Client: What is the target, and where is the site?

Consultant: It is a PLAT domain-containing protein from Chitinophaga, possibly just one domain of it. The site combines a short helical stretch, loops and neighbouring strands. No binder here has been made or assayed, so all structures and outcomes are predictions.

Client: The target sequence is: MMKHTLRVPGKALLATALFGIFLAACNDDDSPTPPPKRTKEYAFTVSTGTGGGKVTAKELTDSTFDLILRIDKSTRDTTYKFDLYKGKKEDGTLELFQTIGSIKSETTGAAIEAKWAGVKSVTVDGVTKKFNYDSLLKYKAFARVAFVRKDVTPNKDSIVAIGNIGGSAQ

The starting nanobody is: DVQLQASGGGSVQAGGSLRLSCVASQNISDLFSMGWYRQVPGSQRERVALILGFFGTAAGSVEGRFTISRDNAKNSIYLQMNNLKPEDSAVYYCRAVAADSYWGQGTQVTVSS

Predicted complex (target, then binder):
Amino acid sequence: MMKHTLRVPGKALLATALFGIFLAACNDDDSPTPPPKRTKEYAFTVSTGTGGGKVTAKELTDSTFDLILRIDKSTRDTTYKFDLYKGKKEDGTLELFQTIGSIKSETTGAAIEAKWAGVKSVTVDGVTKKFNYDSLLKYKAFARVAFVRKDVTPNKDSIVAIGNIGGSAQ
Amino acid sequence: DVQLQASGGGSVQAGGSLRLSCVASQNISDLFSMGWYRQVPGSQRERVALILGFFGTAAGSVEGRFTISRDNAKNSIYLQMNNLKPEDSAVYYCRAVAADSYWGQGTQVTVSS
């Protein structure tokens, strides 16, 4: 009893190795704050009248992140779809990776955004995999913002912003 | 089904220009993308230019020489080809993407030295 508790040699003998501890033990003290959370922005190419826009990836923890898709100007009573597609926008194909959101603008000229919040996994082809900030940076995708055109039948989307993200962005 | 009719091919000397047209049977604003591809015998079709709504781009091999455009009122896309080179000789196809891909009949472009 006494010998196990009092004689944890790692502790006692590392007292002199305190220097050696370490500087490693000191490393623990020397890093009282967690590592800075990372942020990356990707530019949208936007249509005339949209003003601008971007995609922002914000690391929350080692295993989670937010992705925020923003356009700077919207039209009142218009519903905007925010989605991620596989590959590069230059491929000319449309294969859904992730639906982010559908936002109705209430005010002409107002910025709108959709957030893919607290992301830690994705499900692709029925398989759920871990998906963190580093996964996002490597995954080949593009973001698209489009509004629903209700003046045609069937209703169709009109693209207002598009941009490569992750592995598709260079 | 989307039907596409390409035209404007022909023979031209190197350095010359041609403009290809592609008329769609549906409103082109209802399509996800449209584009121009080309093929020489024995090769795969290669993308030459793409238009995605307001976004248009040309392949690196023809960048600065070829420009894609669209006219929604005429339900058409165009390929303006400038400073043509013999290696641009090919059959040119237009493509539309919606739920599926649709291809037009090819139009021959022949560039002589």

Numbering each chain sequentially, how do they meet?

Consultant: The binder's CDR2 lies against the target's Thr45 to Ser47 loop, the strand around Ile159, and the stretch from Lys89 to Gly92. CDR1 covers target Gly92 to Leu94 and reaches Arg149 and Lys156. Framework Arg47 hydrogen-bonds to the backbone of target Glu90.

Client: What happens with F54R and F55Y together?

Consultant: The modelled interface deteriorates. In CDR2, Phe54 rests against target Thr45, Val46, Ser47, Ile159, Val160 and Ala161, while Phe55 meets Thr45 and Lys89. The variant has no reliable placement. A charge may suit that largely nonpolar patch poorly, but either change could be responsible.

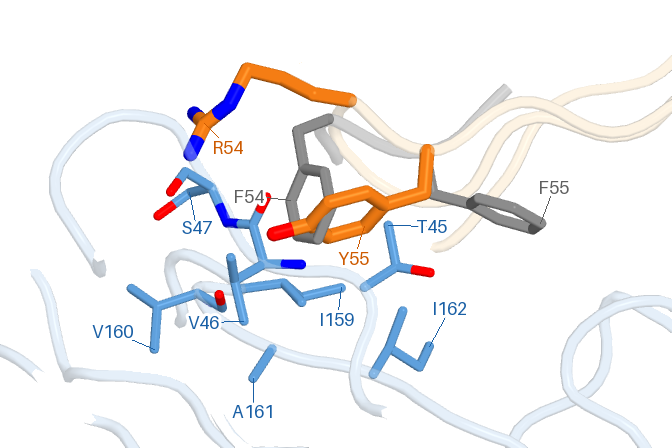
F54R and F55Y near target Thr45 to Ser47 and Ile159 to Ile162, with old side chains gray, new ones orange and target residues blue. The close-ups each come from a single predicted structure, whose polar contacts are dashed; the description keeps to bonds found in a majority of the models.

Client: And S33R?

Consultant: Computed binding goes down. Ser33 in CDR1 hydrogen-bonds to the backbone of target Gly92, and with arginine the docking becomes uncertain. A long side chain probably struggles to fit so near the target's main chain.

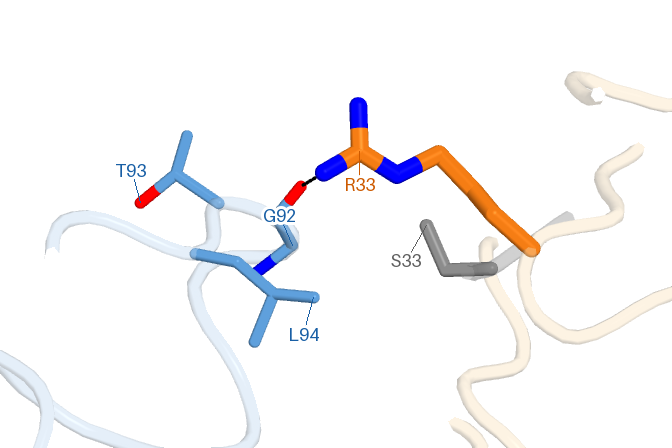
S33R beside target Gly92, Thr93 and Leu94.

Client: How about F32Y with F54T?

Consultant: The pair brings a predicted loss. Phe32 in CDR1 lies on target Gly92, Thr93 and Leu94. One change adds a hydroxyl to that ring, while the other removes the ring at 54. No dependable complex emerges, and this variant alone cannot separate their effects.

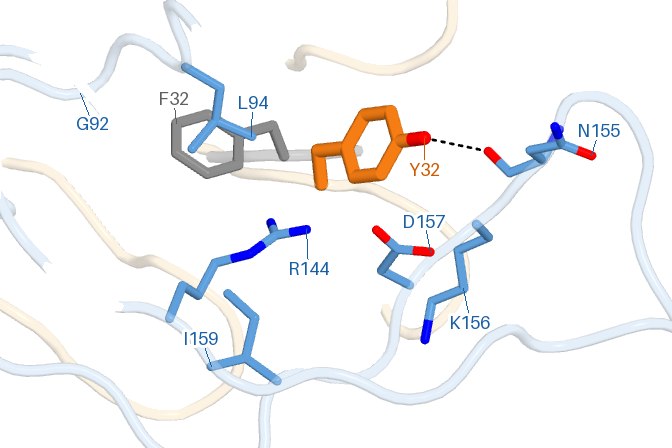
F32Y with target Gly92, Leu94, Arg144, Lys156 and Ile159 among the surrounding residues.

Client: What do F32R and S33I do?

Consultant: The modelled interface deteriorates, leaving the binder's position unclear. These changes replace the ring covering the target's Gly92 loop and the hydroxyl beside its backbone. Arginine is more flexible than a ring, and isoleucine's side chain cannot hydrogen-bond, so either might contribute.

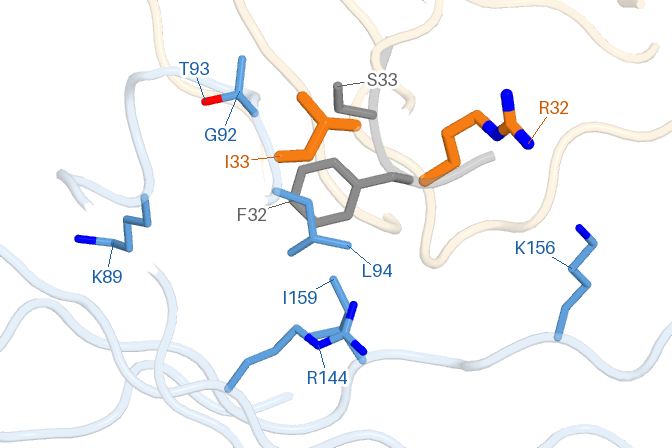
F32R and S33I laid onto the earlier design's pose, near target Gly92 to Leu94, Arg144 and Lys156.

Client: What about R95L, in CDR3?

Consultant: It gives a predicted loss, with no trustworthy pose. Arg95 only grazes target Thr93, which hardly explains the result. Its polar tip may offer something leucine cannot.

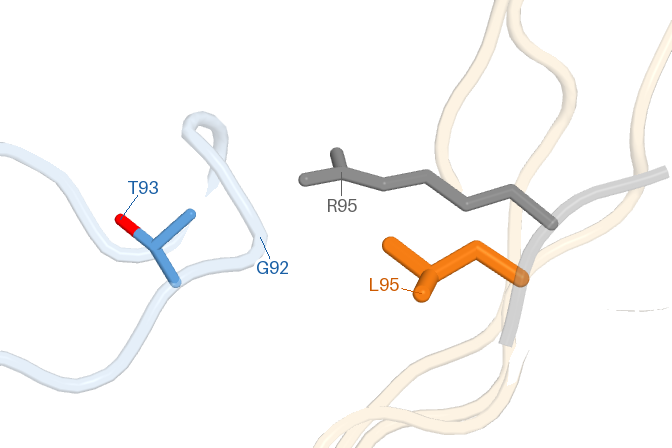
R95L near target Gly92 and Thr93.

Client: And F55Q?

Consultant: Computed binding goes down. Phe55 lies against target Thr45 and Lys89, whereas the glutamine variant cannot be placed with confidence. Lysine has a long hydrocarbon stem, which a flat ring plausibly covers better than a polar amide does.

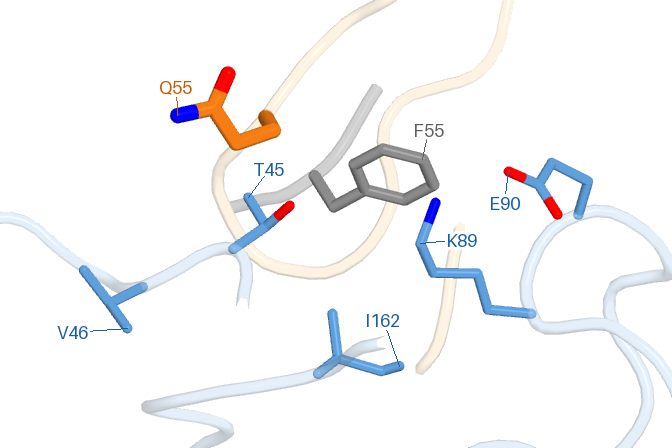
F55Q with target Thr45, Val46, Lys89, Glu90 and Ile162.

Client: What does F54T do alone?

Consultant: The modelled interface deteriorates, and the pose is again unreliable. Phe54 bridges the target's Val46 loop and Ile159 strand, and threonine is probably too short to span them. This change could be enough to explain the earlier result with F32Y.

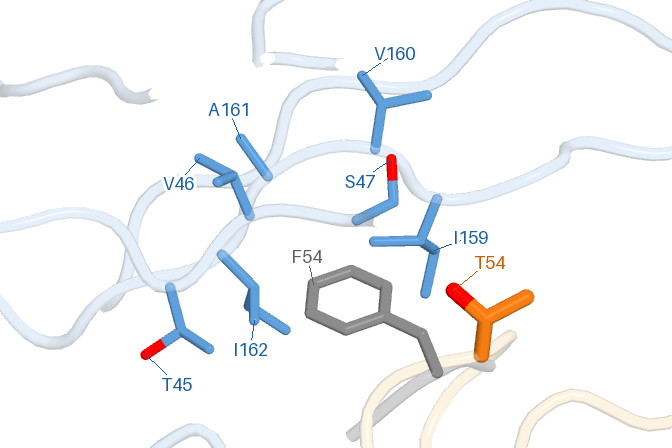
F54T beside target Thr45 to Ser47 and Ile159 to Ile162.

Client: How does L50T fare?

Consultant: There is a predicted loss. Leu50 in CDR2 nestles against target Glu90 and Gly92, and the threonine variant finds no convincing arrangement. Glycine leaves the backbone exposed, and leucine likely covers it better than a shorter, more polar residue.

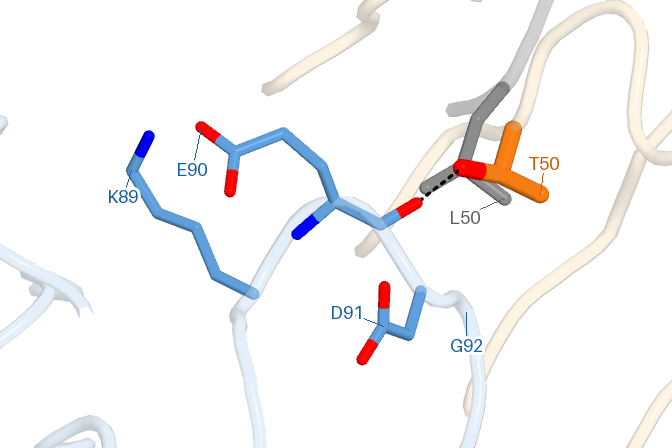
L50T alongside target Lys89, Glu90, Asp91 and Gly92.

Client: And D30K?

Consultant: Computed binding goes down. Asp30 in CDR1 sits against target Lys156, and reversing its charge leaves the docking in doubt. Losing an attraction, or bringing positive charges together, could account for that.

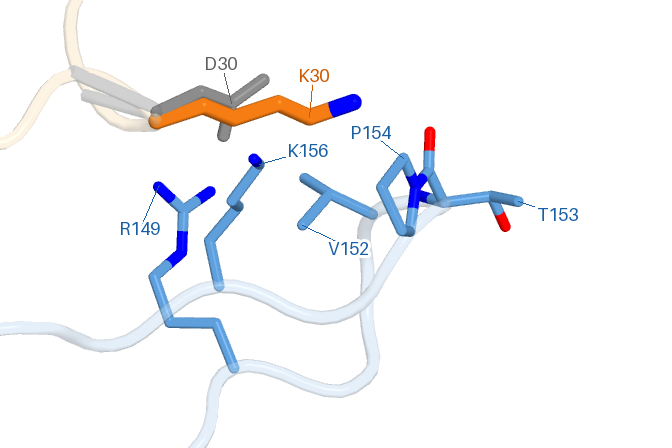
D30K laid onto the earlier design's pose, near target Arg149, Pro154 and Lys156.

Client: What about F32Y by itself?

Consultant: The modelled interface improves, and this variant replaces the starting design as the current lead. Tyr32 keeps the ring's contacts with target Gly92, Thr93 and Leu94, while binder Leu52 gains contact with target Ile159 and Ile162. The hydroxyl has no evident partner, so the benefit may come from a subtle reseating of the binder. This also points to F54T as the cause of their joint loss.

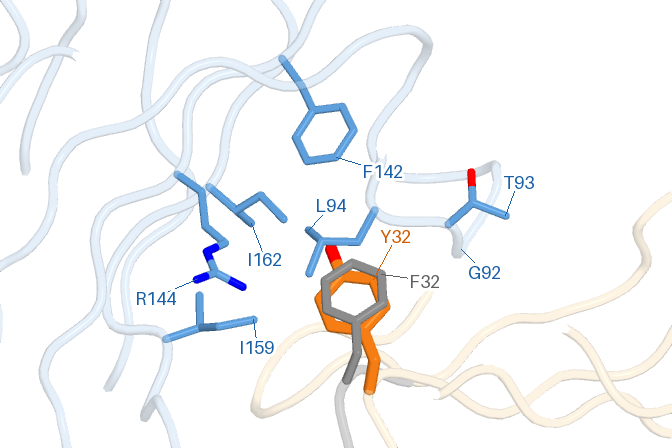
F32Y with target Gly92 to Leu94, Phe142, Arg144, Ile159 and Ile162.

Client: What does D30S do to the current lead?

Consultant: It produces a predicted loss. Here Asp30 only brushes target Lys156, as does serine, but binder Arg95 loses a hydrogen bond that it makes in the current lead to the backbone of target Asp91. Since lysine and serine both do worse at 30, the negative charge may help orient the binder.

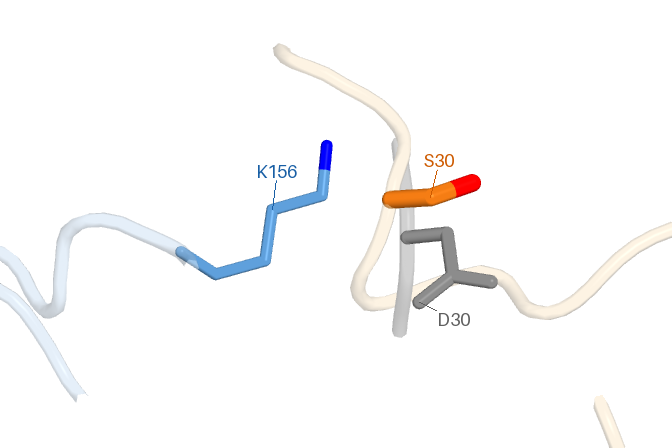
D30S near target Lys156.

Client: And S29D?

Consultant: Computed binding is essentially unchanged, so the current lead stays. Both serine and aspartate at this CDR1 position hydrogen-bond to target Lys156 through the binder's backbone, which may be why the side chain makes little difference.

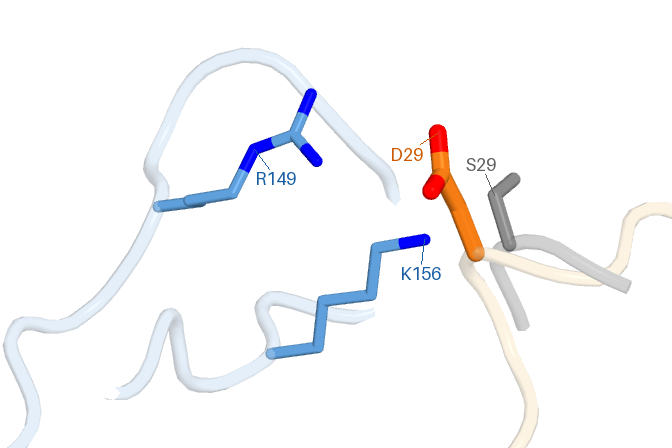
S29D near target Arg149 and Lys156.

Client: What happens with D100R and S101I?

Consultant: Computed binding goes up, and both join F32Y in the current lead. Neither original CDR3 residue touches the target consistently. Arg100 still does not, Ile101 just reaches target Thr93, and binder Leu52 gains contact with target Gly92. The effect may be indirect, and neither change can be credited separately.

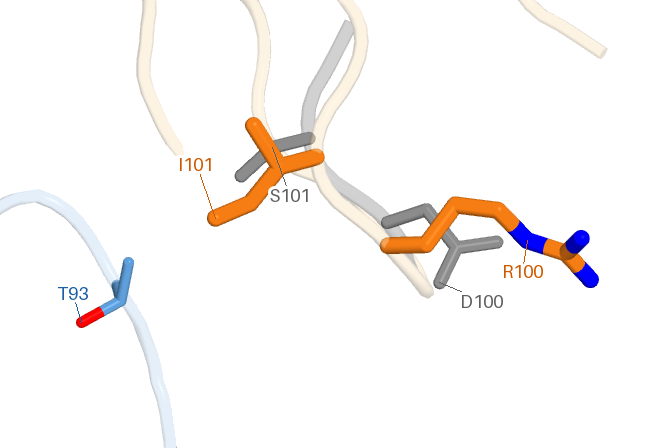
D100R and S101I with target Thr93.

Client: How about F54K?

Consultant: The modelled interface deteriorates sharply, and the change is dropped. Phe54's packing across the target's Val46 loop and Ile159 strand gives way to an uncertain pose. Together with the arginine and threonine variants, this suggests that the patch needs a broad nonpolar face, which length alone does not supply.

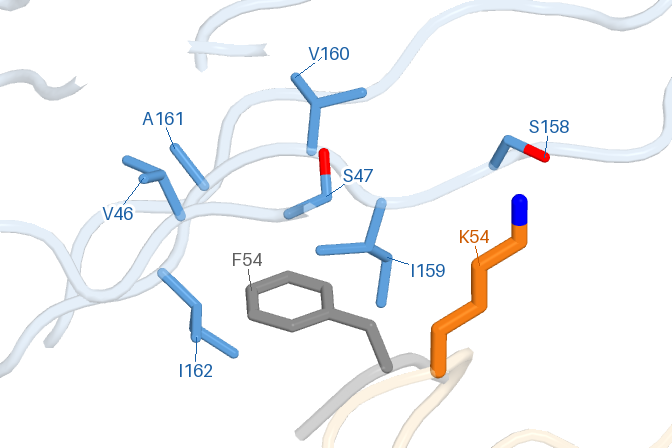
F54K with target Val46, Ser47 and Ser158 to Ile162.

Client: And G56I?

Consultant: It brings a large predicted gain and is kept in the current lead. Neither glycine nor isoleucine at this CDR2 position makes lasting contact with the target, and binder Val97 even loses its packing against target Thr93. The contacts do not explain the gain. Replacing flexible glycine might steady the loop carrying Phe54 and Phe55.

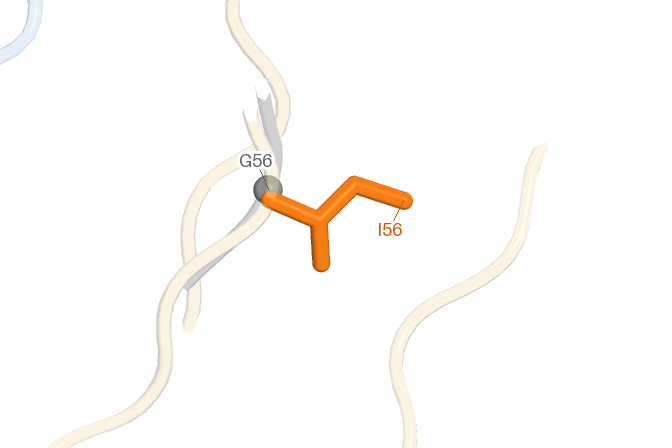
G56I, with no target residue close enough to be drawn.

Client: Which design is best overall?

Consultant: The one carrying F32Y, G56I, D100R and S101I, a large predicted gain over the start, with a confidently modelled interface.

Its sequence is: DVQLQASGGGSVQAGGSLRLSCVASQNISDLYSMGWYRQVPGSQRERVALILGFFITAAGSVEGRFTISRDNAKNSIYLQMNNLKPEDSAVYYCRAVAARIYWGQGTQVTVSS

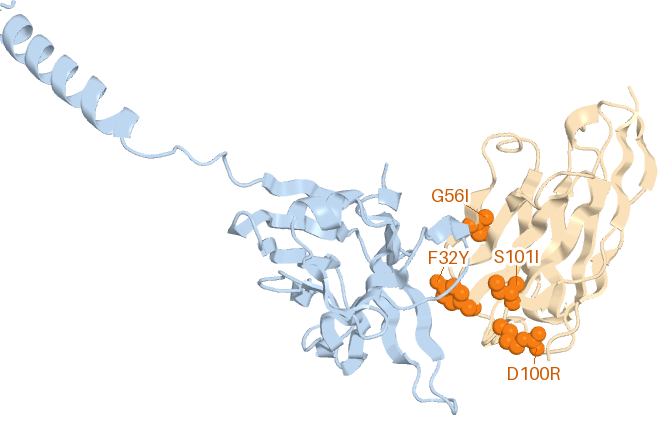
The final complex, with the target pale blue, the binder pale orange and side chains that differ from the start as orange spheres.

Client: So what does this target want from a binder?

Consultant: The predictions favor nonpolar packing in CDR2: Phe54 across the target's Val46 loop and Ile159 strand, Phe55 against Lys89 and Ile162, Leu50 over Glu90 and Gly92, and Leu52 against Gly92 and Ile162. In CDR1 they favor an aromatic ring at 32, with tyrosine ahead of phenylalanine, and a small hydrogen-bonding serine at 33.

Polar contacts complete the modelled interface. Binder Asp30 forms a salt bridge with target Lys156 in the final design, while binder Arg47 and Arg95 bond to the backbones of target Glu90 and Asp91 respectively. Isoleucine at 56 and the Arg100 and Ile101 pair are favored despite little direct contact, and position 29 tolerates aspartate.

The predictions argue against charged or small polar residues at 54, polar replacements at 50 and 55, bulk at 33, and removing the charges at 30 and 95.